Reading an antibody interface on a DUF4287 protein

The binder covers a mostly helical surface of a bacterial DUF4287 domain-containing protein, where two neighboring tryptophans lie among aliphatic, polar and positively charged side chains. The binder is an antibody Fv with heavy and light variable domains. Every structure and verdict here is a computed view of the interface, and none comes from a laboratory measurement.

Target sequence: MKVARNLSDETIKNKTGKSTDEWNKIIEDFGSKNHTEIAKFLREKHKVNPWWAQIITNRYEWARGLRKI

Starting binder: VH: DVQLKQSGSSLVQPSQSLSVTCTVSGFSLSDYFVHWVRQSPGKGLEWLGVIDDDGITFYNAAFISRLSITKDNSKSQVFFKMNSLQARDTAIYYCARDDSDYKTHLVLLYWGQGTSVTVSS VL: DIQVTQTPSSLSASLGGKVTITCKTSQDIYGYMAWYQHKPGKGPRLLIHYSDTLQPGIPSRFSGSGSGRDYSFSISNLEPEDIATYYCLQYDPFFTFGGGTKLEIK

Folding the sequences together gives this model.
């Protein structure tokens, strides 16, 4: 997958308070592979801005082979 | 009332730069993202980029080498600059607010009036 | 980048009729599809977001559907004010507009 425009792990950490690896572990512990459920979990339980919740969910899905081109 | 007001129409010579100012009211730039979109006869609507609530920018890859979006929260202004304009850049340029509030995800609900830009010899 | 193919590029239809416009994406976008109406001299007007959710104030004769990579937008009971260019927008999470559909009513 191509990395989104100027999106870095440092930016994600600064904007959301957690690294990609930390978010991936949190999502794995949540236990859903459903995009909408994961994004909702991030918004409601972790108070992540909806746009960043979508980004974090997308990166998890790519890292776990749930998305393909 | 949410409003985005753009600086007026421009005539630009080839290879020159475009600057458009989007002045917002009814909301704070520290709380919302502002996007830039253009409408051209050849390509219709094209997304150009976004500046987030903290001033972090994301650009369409086709424009990243010549596009700069900045803002001044205290003046409620977003600044769009694009370099090296050519005839194909003739378009109407819009700023728009995304509505990515917590619990809702509405895309580009509030739009500026548009800035008509003509690139001529 | 996510590519969006909008079809058709133009339509001609009768008053009171129905039209359907489609957008296909290069990857699953999980319902993050919006539909806009654009008329000369005005900014684009949001009609539908999240595939099928009608924006407040938009007549119910506008509708959307789809999932995955395949999304549709329909206008029923066509009226003269529906003459416009229509665009889809995928926003998962960066934005790509479809190429547009110019609607004419005869």
């Amino acid at each position: 997958m191509k990395v989104a425009r100027n999106l870095s792990d440092e930016t994600i950490k600064n904007k959301t308070g957690k690294s990609t690896d930390e978010w991936n572990k949190i999502i794995e512990d949540f236990g859903s592979k459903n995009h909408t459920e994961i994004a909702k979990f991030l918004r409601e339980k972790h108070k992540v801005n909806p746009w960043w919740a979508q980004i974090i969910t997308n990166r998890y899905e790519w890292a776990r082979g749930l998305r393909k081109i | 009332d949410v409003q985005l007001k753009q600086s007026g129409s421009s005539l630009v010579q080839p290879s020159q730069s475009l600057s458009v100012t989007c002045t917002v009211s009814g909301f704070s730039l520290s709380d919302y993202f502002v996007h830039w979109v253009r409408q051209s006869p050849g390509k219709g609507l094209e997304w150009l980029g976004v500046i987030d609530d903290d001033g972090i920018t994301f650009y369409n890859a086709a424009f990243i080498s010549r596009l700069s979006i900045t803002k001044d929260n205290s003046k409620s202004q977003v600044f769009f600059k694009m370099n090296s304009l050519q005839a194909r850049d003739t378009a109407i340029y819009y700023c728009a607010r995304d509505d990515s509030d917590y619990k809702t995800h509405l895309v580009l609900l509030y739009w500026g009036q548009g800035t008509s830009v003509t690139v001529s010899s | 980048d996510i590519q969006v193919t909008q079809t058709p590029s133009s339509l001609s239809a009768s008053l009171g009729g129905k039209v359907t416009i489609t957008c296909k994406t290069s990857q699953d976008i999980y319902g993050y599809m919006a539909w806009y109406q654009h008329k000369p001299g005005k900014g684009p007007r949001l009609l539908i977001h999240y595939s099928d959710t009608l924006q407040p104030g938009i007549p119910s004769r506008f509708s959307g559907s789809g999932s995955g990579r395949d999304y549709s937008f329909s206008i029923s009971n066509l009226e003269p004010e529906d003459i416009a260019t229509y665009y889809c927008l995928q926003y998962d999470p960066f934005f790509t507009f479809g190429g547009g559909t110019k609607l004419e009513i005869k």

Numbering runs sequentially along each chain, without an antibody numbering scheme. Binder residues are marked heavy or light; unmarked residues belong to the target. Each candidate is made from, and compared with, the best design so far, called the template.

1. What happens when heavy D52E in CDR-H2 is combined with heavy H105Y in CDR-H3? Result: The pair is predicted to be harmful. In the template, heavy D52 forms a salt bridge with target K15, while heavy H105 has no consistent partner. Glutamate keeps the charge but reaches one carbon farther, which may misplace it. The candidate has no reliable binding geometry, however, and neither mutation can be singled out.

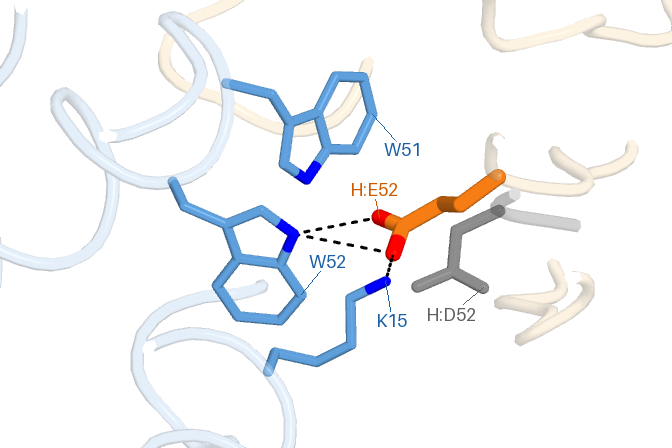
Heavy D52E is shown with target K15, W51 and W52, with the old side chain gray, the new one orange and target residues blue. Only one of the repeated predictions is pictured each time, with dashes for its possible hydrogen bonds; the description keeps to bonds found in a majority of the models.

2. How does heavy D52Y fare alone? Result: It is predicted to be very harmful, and the binder cannot be placed with confidence. Tyrosine removes the negative charge that pairs with K15 and adds a bulky ring. Either could explain the loss.

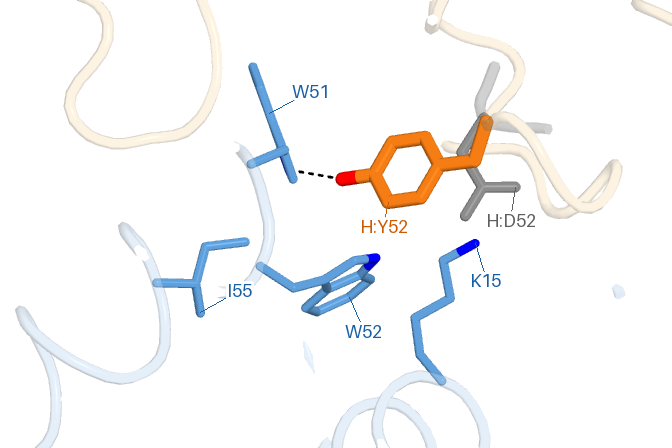
Heavy D52Y is shown with target K15, W51, W52 and I55.

3. What about heavy H105Y together with light Y30H in CDR-L1? Result: This combination is predicted to be helpful and becomes the template. Heavy Y105 now rests against P50 and hydrogen-bonds to Q54, using both its ring and its polar character. The smaller light H30 keeps the tyrosine's contact with target H35 but loses R67, and the salt bridge from light D1 to R5 also disappears. The mutations share the credit, though the outcome casts suspicion on heavy D52E in candidate 1.

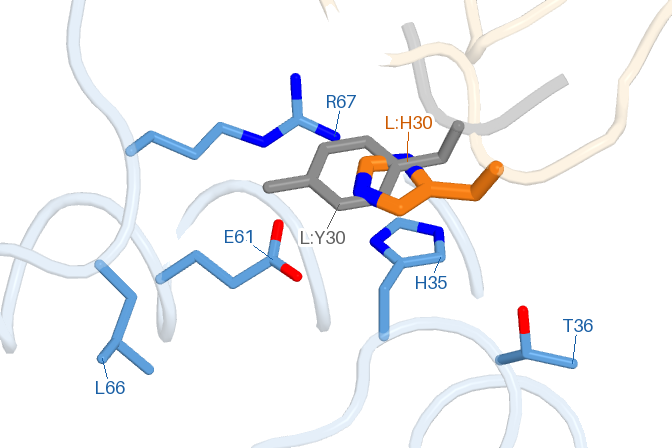
Light Y30H is shown with target H35, T36, E61 and R67.

4. What follows from heavy D98E in CDR-H3 plus light F94S in CDR-L3? Result: Together they are predicted to be very harmful. In the template, heavy D98 only grazes W51, whereas light F94 lies against it. Serine cannot supply that broad nonpolar surface, a plausible cause, but the longer glutamate may also contribute. No dependable arrangement emerges to show which.

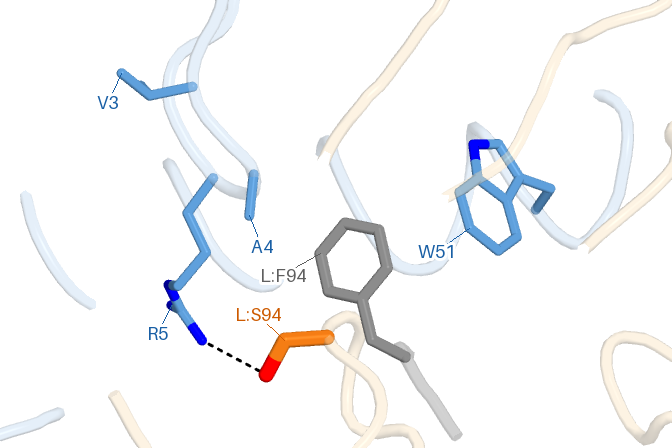
Light F94S is shown with target V3, A4, R5 and W51.

5. What does heavy I56Y do in CDR-H2? Result: The mutation is predicted to be harmful. Isoleucine sits against K15 and W52, while tyrosine touches T11 instead. Heavy D52 also loses its hydrogen bond to W52, and heavy F33 its contact with N49. The ring seems to fit less well than a compact, branched side chain.

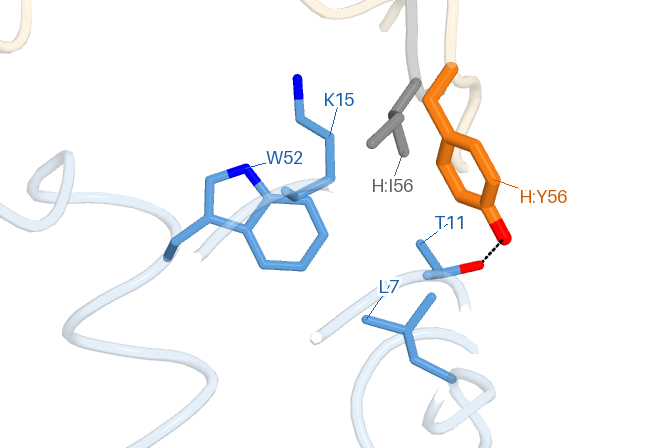
Heavy I56Y is shown with target L7, T11, K15 and W52.

6. How does heavy L106N affect the design through CDR-H3? Result: It is predicted to be harmless, leaving the design about level, so leucine stays. Leucine has no regular target contact in this template. Asparagine touches W51 and hydrogen-bonds to its backbone and to Q54. These bonds bring no gain, perhaps because polar groups must shed water to form them.

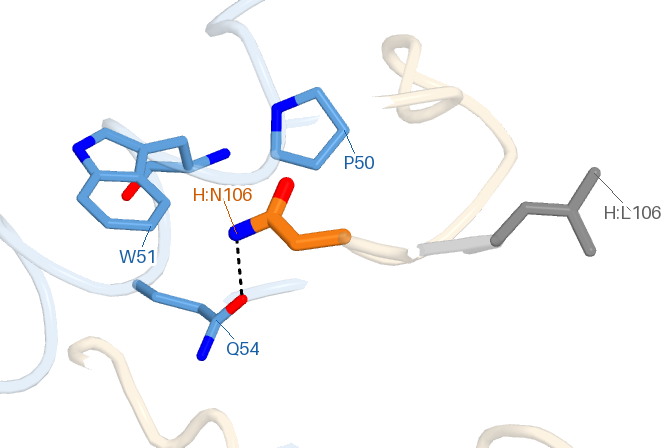
Heavy L106N is shown with target P50, W51 and Q54, with the old binder laid onto the new pose.

7. What is the effect of heavy Y105F, which removes a hydroxyl group? Result: The change is predicted to be harmful. Tyrosine contacts P50 and hydrogen-bonds to Q54; phenylalanine does neither and leans on R43. The hydroxyl probably helps position the ring beside this partly polar surface.

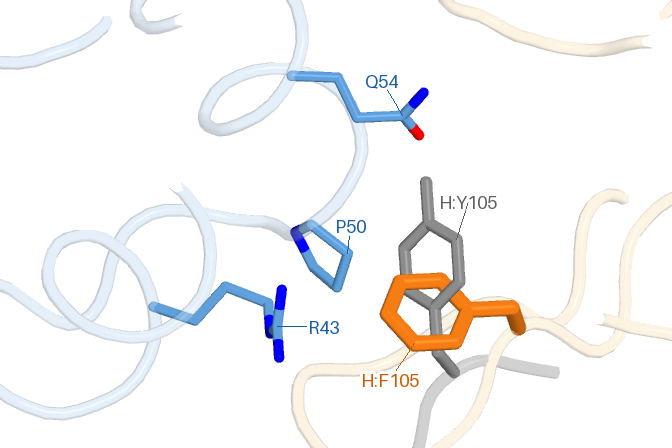
Heavy Y105F is shown with target R43, P50 and Q54.

8. What comes of pairing heavy F58Y in CDR-H2 with light Y91R in CDR-L3? Result: The candidate is predicted to be harmful. Heavy F58 contacts L7, W51, W52 and I55, but tyrosine retains only L7 and W52. Light R91 keeps the backbone hydrogen bond to Q54 and adds contact with W51. Elsewhere, heavy F33 loses N49, heavy D52 loses its bond to W52, and heavy I56 loses K15. A hydroxyl may disturb this nonpolar patch, or arginine may suit the basic surface poorly.

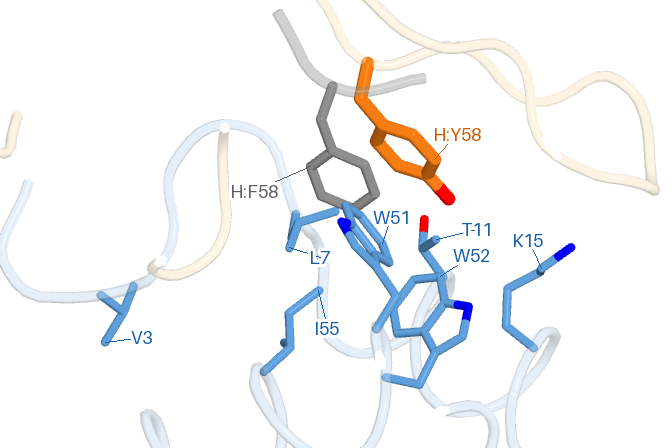
Heavy F58Y is shown with target L7, W51, W52 and I55.

9. How do heavy D52K and light Y32R, in CDR-H2 and CDR-L1, fare together? Result: They are predicted to be very harmful, with no trustworthy placement of the binder. Heavy D52 normally pairs with K15 and hydrogen-bonds to W52, and lysine would be expected to repel K15. Light Y32 hydrogen-bonds to target H35 and lies against it and Q54, a fit arginine may not reproduce. Their separate effects remain unknown.

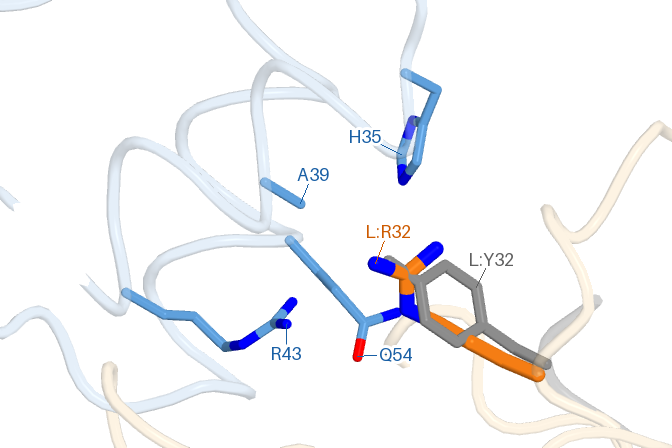
Light Y32R is shown with target H35, A39, R43 and Q54, with the variant laid onto the earlier design's pose.

10. What does light Y91Q do by itself? Result: It is predicted to be helpful and joins the template. The backbone hydrogen bond to Q54 persists, as it does with tyrosine and arginine. The contact gained is elsewhere, between heavy L106 and W51. A slimmer, neutral side chain may let the neighboring loop settle, although the mutated residue's own contacts do not explain the gain.

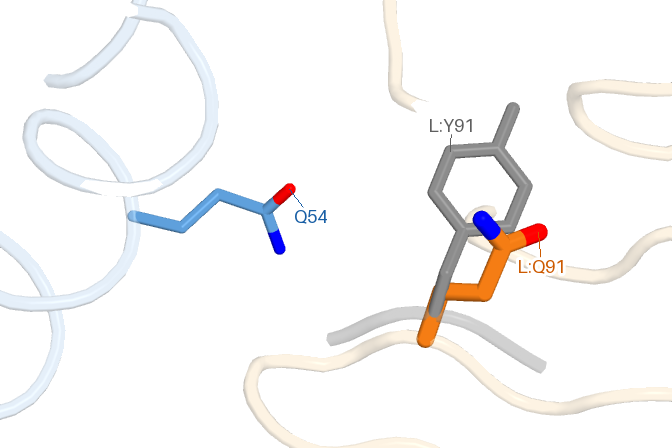
Light Y91Q is shown with target Q54.

11. What happens with heavy F58W and heavy L106M together? Result: The prediction is that they are very harmful. Tryptophan keeps W51 and W52 but loses L7, while methionine keeps W51 but loses P50. Heavy F33 parts from N49, heavy W47 from W51, and heavy D52 from W52. Hydrogen bonds gained from light D92 to Q54 and N58 do not compensate. Crowding by the larger ring is plausible, but methionine's share is untested.

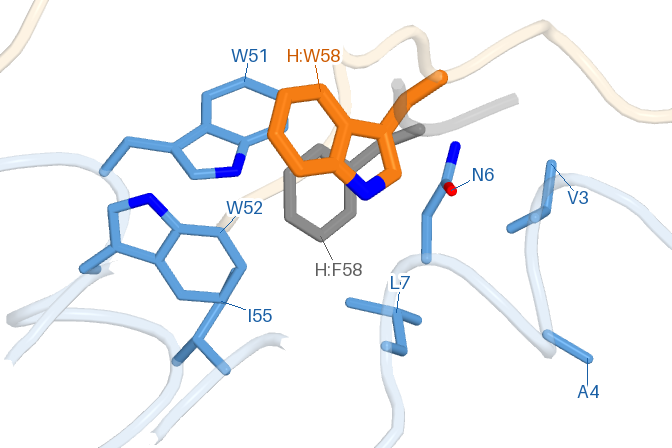
Heavy F58W is shown with target L7, W51, W52 and I55.

12. How does heavy Y102V in CDR-H3 compare? Result: The swap is predicted to be harmless but no improvement, and the template stands. Tyrosine contacts V48 and N49. Valine instead lies against R43, with a backbone hydrogen bond to it. The loop apparently has an alternative that needs no aromatic ring.

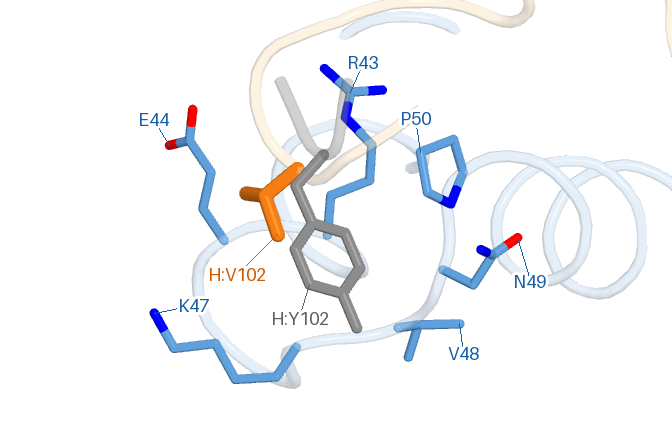
Heavy Y102V is shown with target R43, V48 and N49.

13. What does heavy F33L change in CDR-H1? Result: Very little overall; it is predicted to be harmless and is not adopted. Phenylalanine touches N49, W51 and W52, and leucine only W51. Heavy I64 gains R5, and light Y32 and light D92 gain hydrogen bonds to Q54. Meanwhile, heavy Y102 loses V48, and light Q91 loses its backbone bond to Q54. These shifts may roughly cancel.

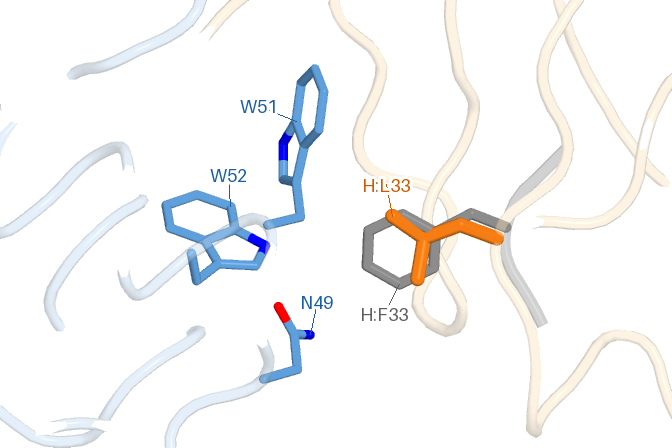
Heavy F33L is shown with target N49, W51 and W52.

14. What about heavy F58I on its own? Result: It is predicted to be harmless, and without a gain phenylalanine stays. Isoleucine keeps W51 and W52 but loses L7. Heavy I64 gains R5 and light P93 a backbone hydrogen bond to W51, while heavy W47 loses W51 and heavy Y102 loses V48. Since L7 is lost here at no evident cost, that loss alone is unlikely to explain candidate 11.

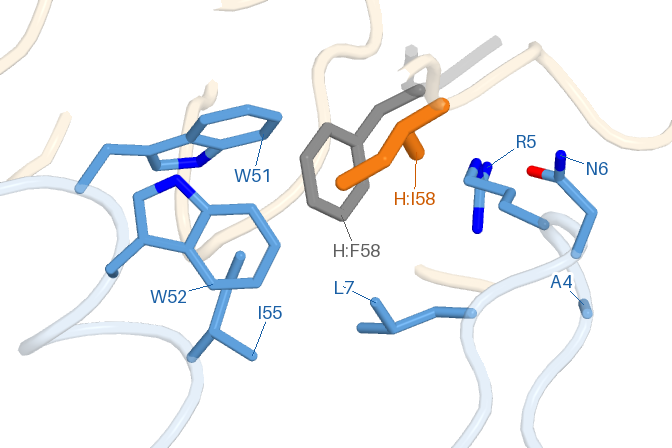
Heavy F58I is shown with target L7, W51, W52 and I55.

15. What is the effect of light D92N in CDR-L3? Result: This mutation is predicted to be helpful and is carried forward. Aspartate forms a salt bridge with R67. Asparagine hydrogen-bonds to target H35 and N58, rests against Q54, and holds R67 through a backbone hydrogen bond, although light P93 loses I55. An amide both donates and accepts hydrogen bonds, which may suit this polar cluster better than a charge does.

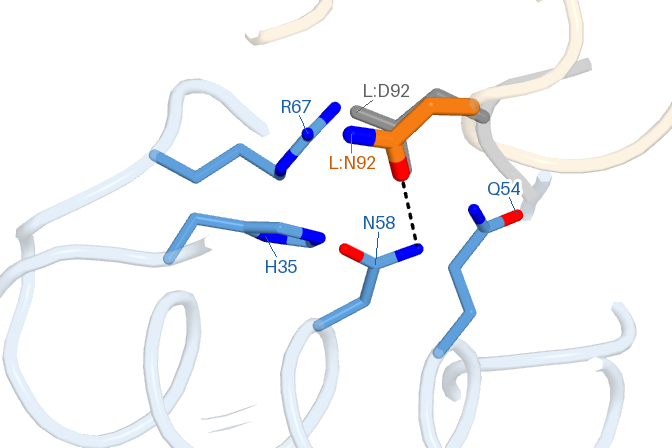
Light D92N is shown with target H35, Q54, N58 and R67.

The best design overall is candidate 15, carrying heavy H105Y with light Y30H, light Y91Q and light D92N. It is predicted to be far better than the start, with moderate confidence in its modelled interface.

Final binder: VH: DVQLKQSGSSLVQPSQSLSVTCTVSGFSLSDYFVHWVRQSPGKGLEWLGVIDDDGITFYNAAFISRLSITKDNSKSQVFFKMNSLQARDTAIYYCARDDSDYKTYLVLLYWGQGTSVTVSS VL: DIQVTQTPSSLSASLGGKVTITCKTSQDIHGYMAWYQHKPGKGPRLLIHYSDTLQPGIPSRFSGSGSGRDYSFSISNLEPEDIATYYCLQQNPFFTFGGGTKLEIK

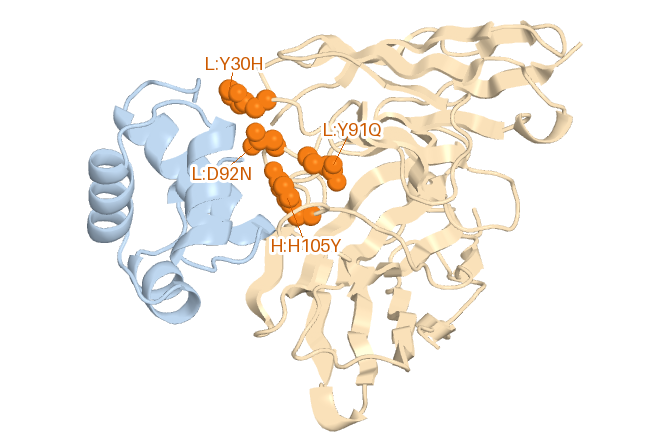
The final complex shows the target in pale blue and the binder in pale orange, with side chains that differ from the start as orange spheres.

What does this target want from a binder? The predictions favor nonpolar cover for W51 and W52. Heavy F33 and heavy F58 reach both, while light F94, heavy L106 and others surround W51. Leucine is tolerated at heavy 33 and isoleucine at heavy 58, and heavy 56 prefers isoleucine to tyrosine. Beside K15, the predictions favor short acids: heavy D52, D53 and D54 all form salt bridges with it, and every candidate replacing heavy D52 fares worse.

Around target H35, Q54 and N58, they favor neutral polar residues, with glutamine at light 91 and asparagine at light 92. Heavy 105 prefers tyrosine to phenylalanine, though in the final model it contacts R43 and no longer bonds to Q54. Heavy 102 and heavy 106 allow some variety.

The predictions argue against bulky rings at heavy 52 and heavy 56. Larger rings at heavy 58, serine at light 94 and added positive charges are also suspect, but appear only in paired mutations.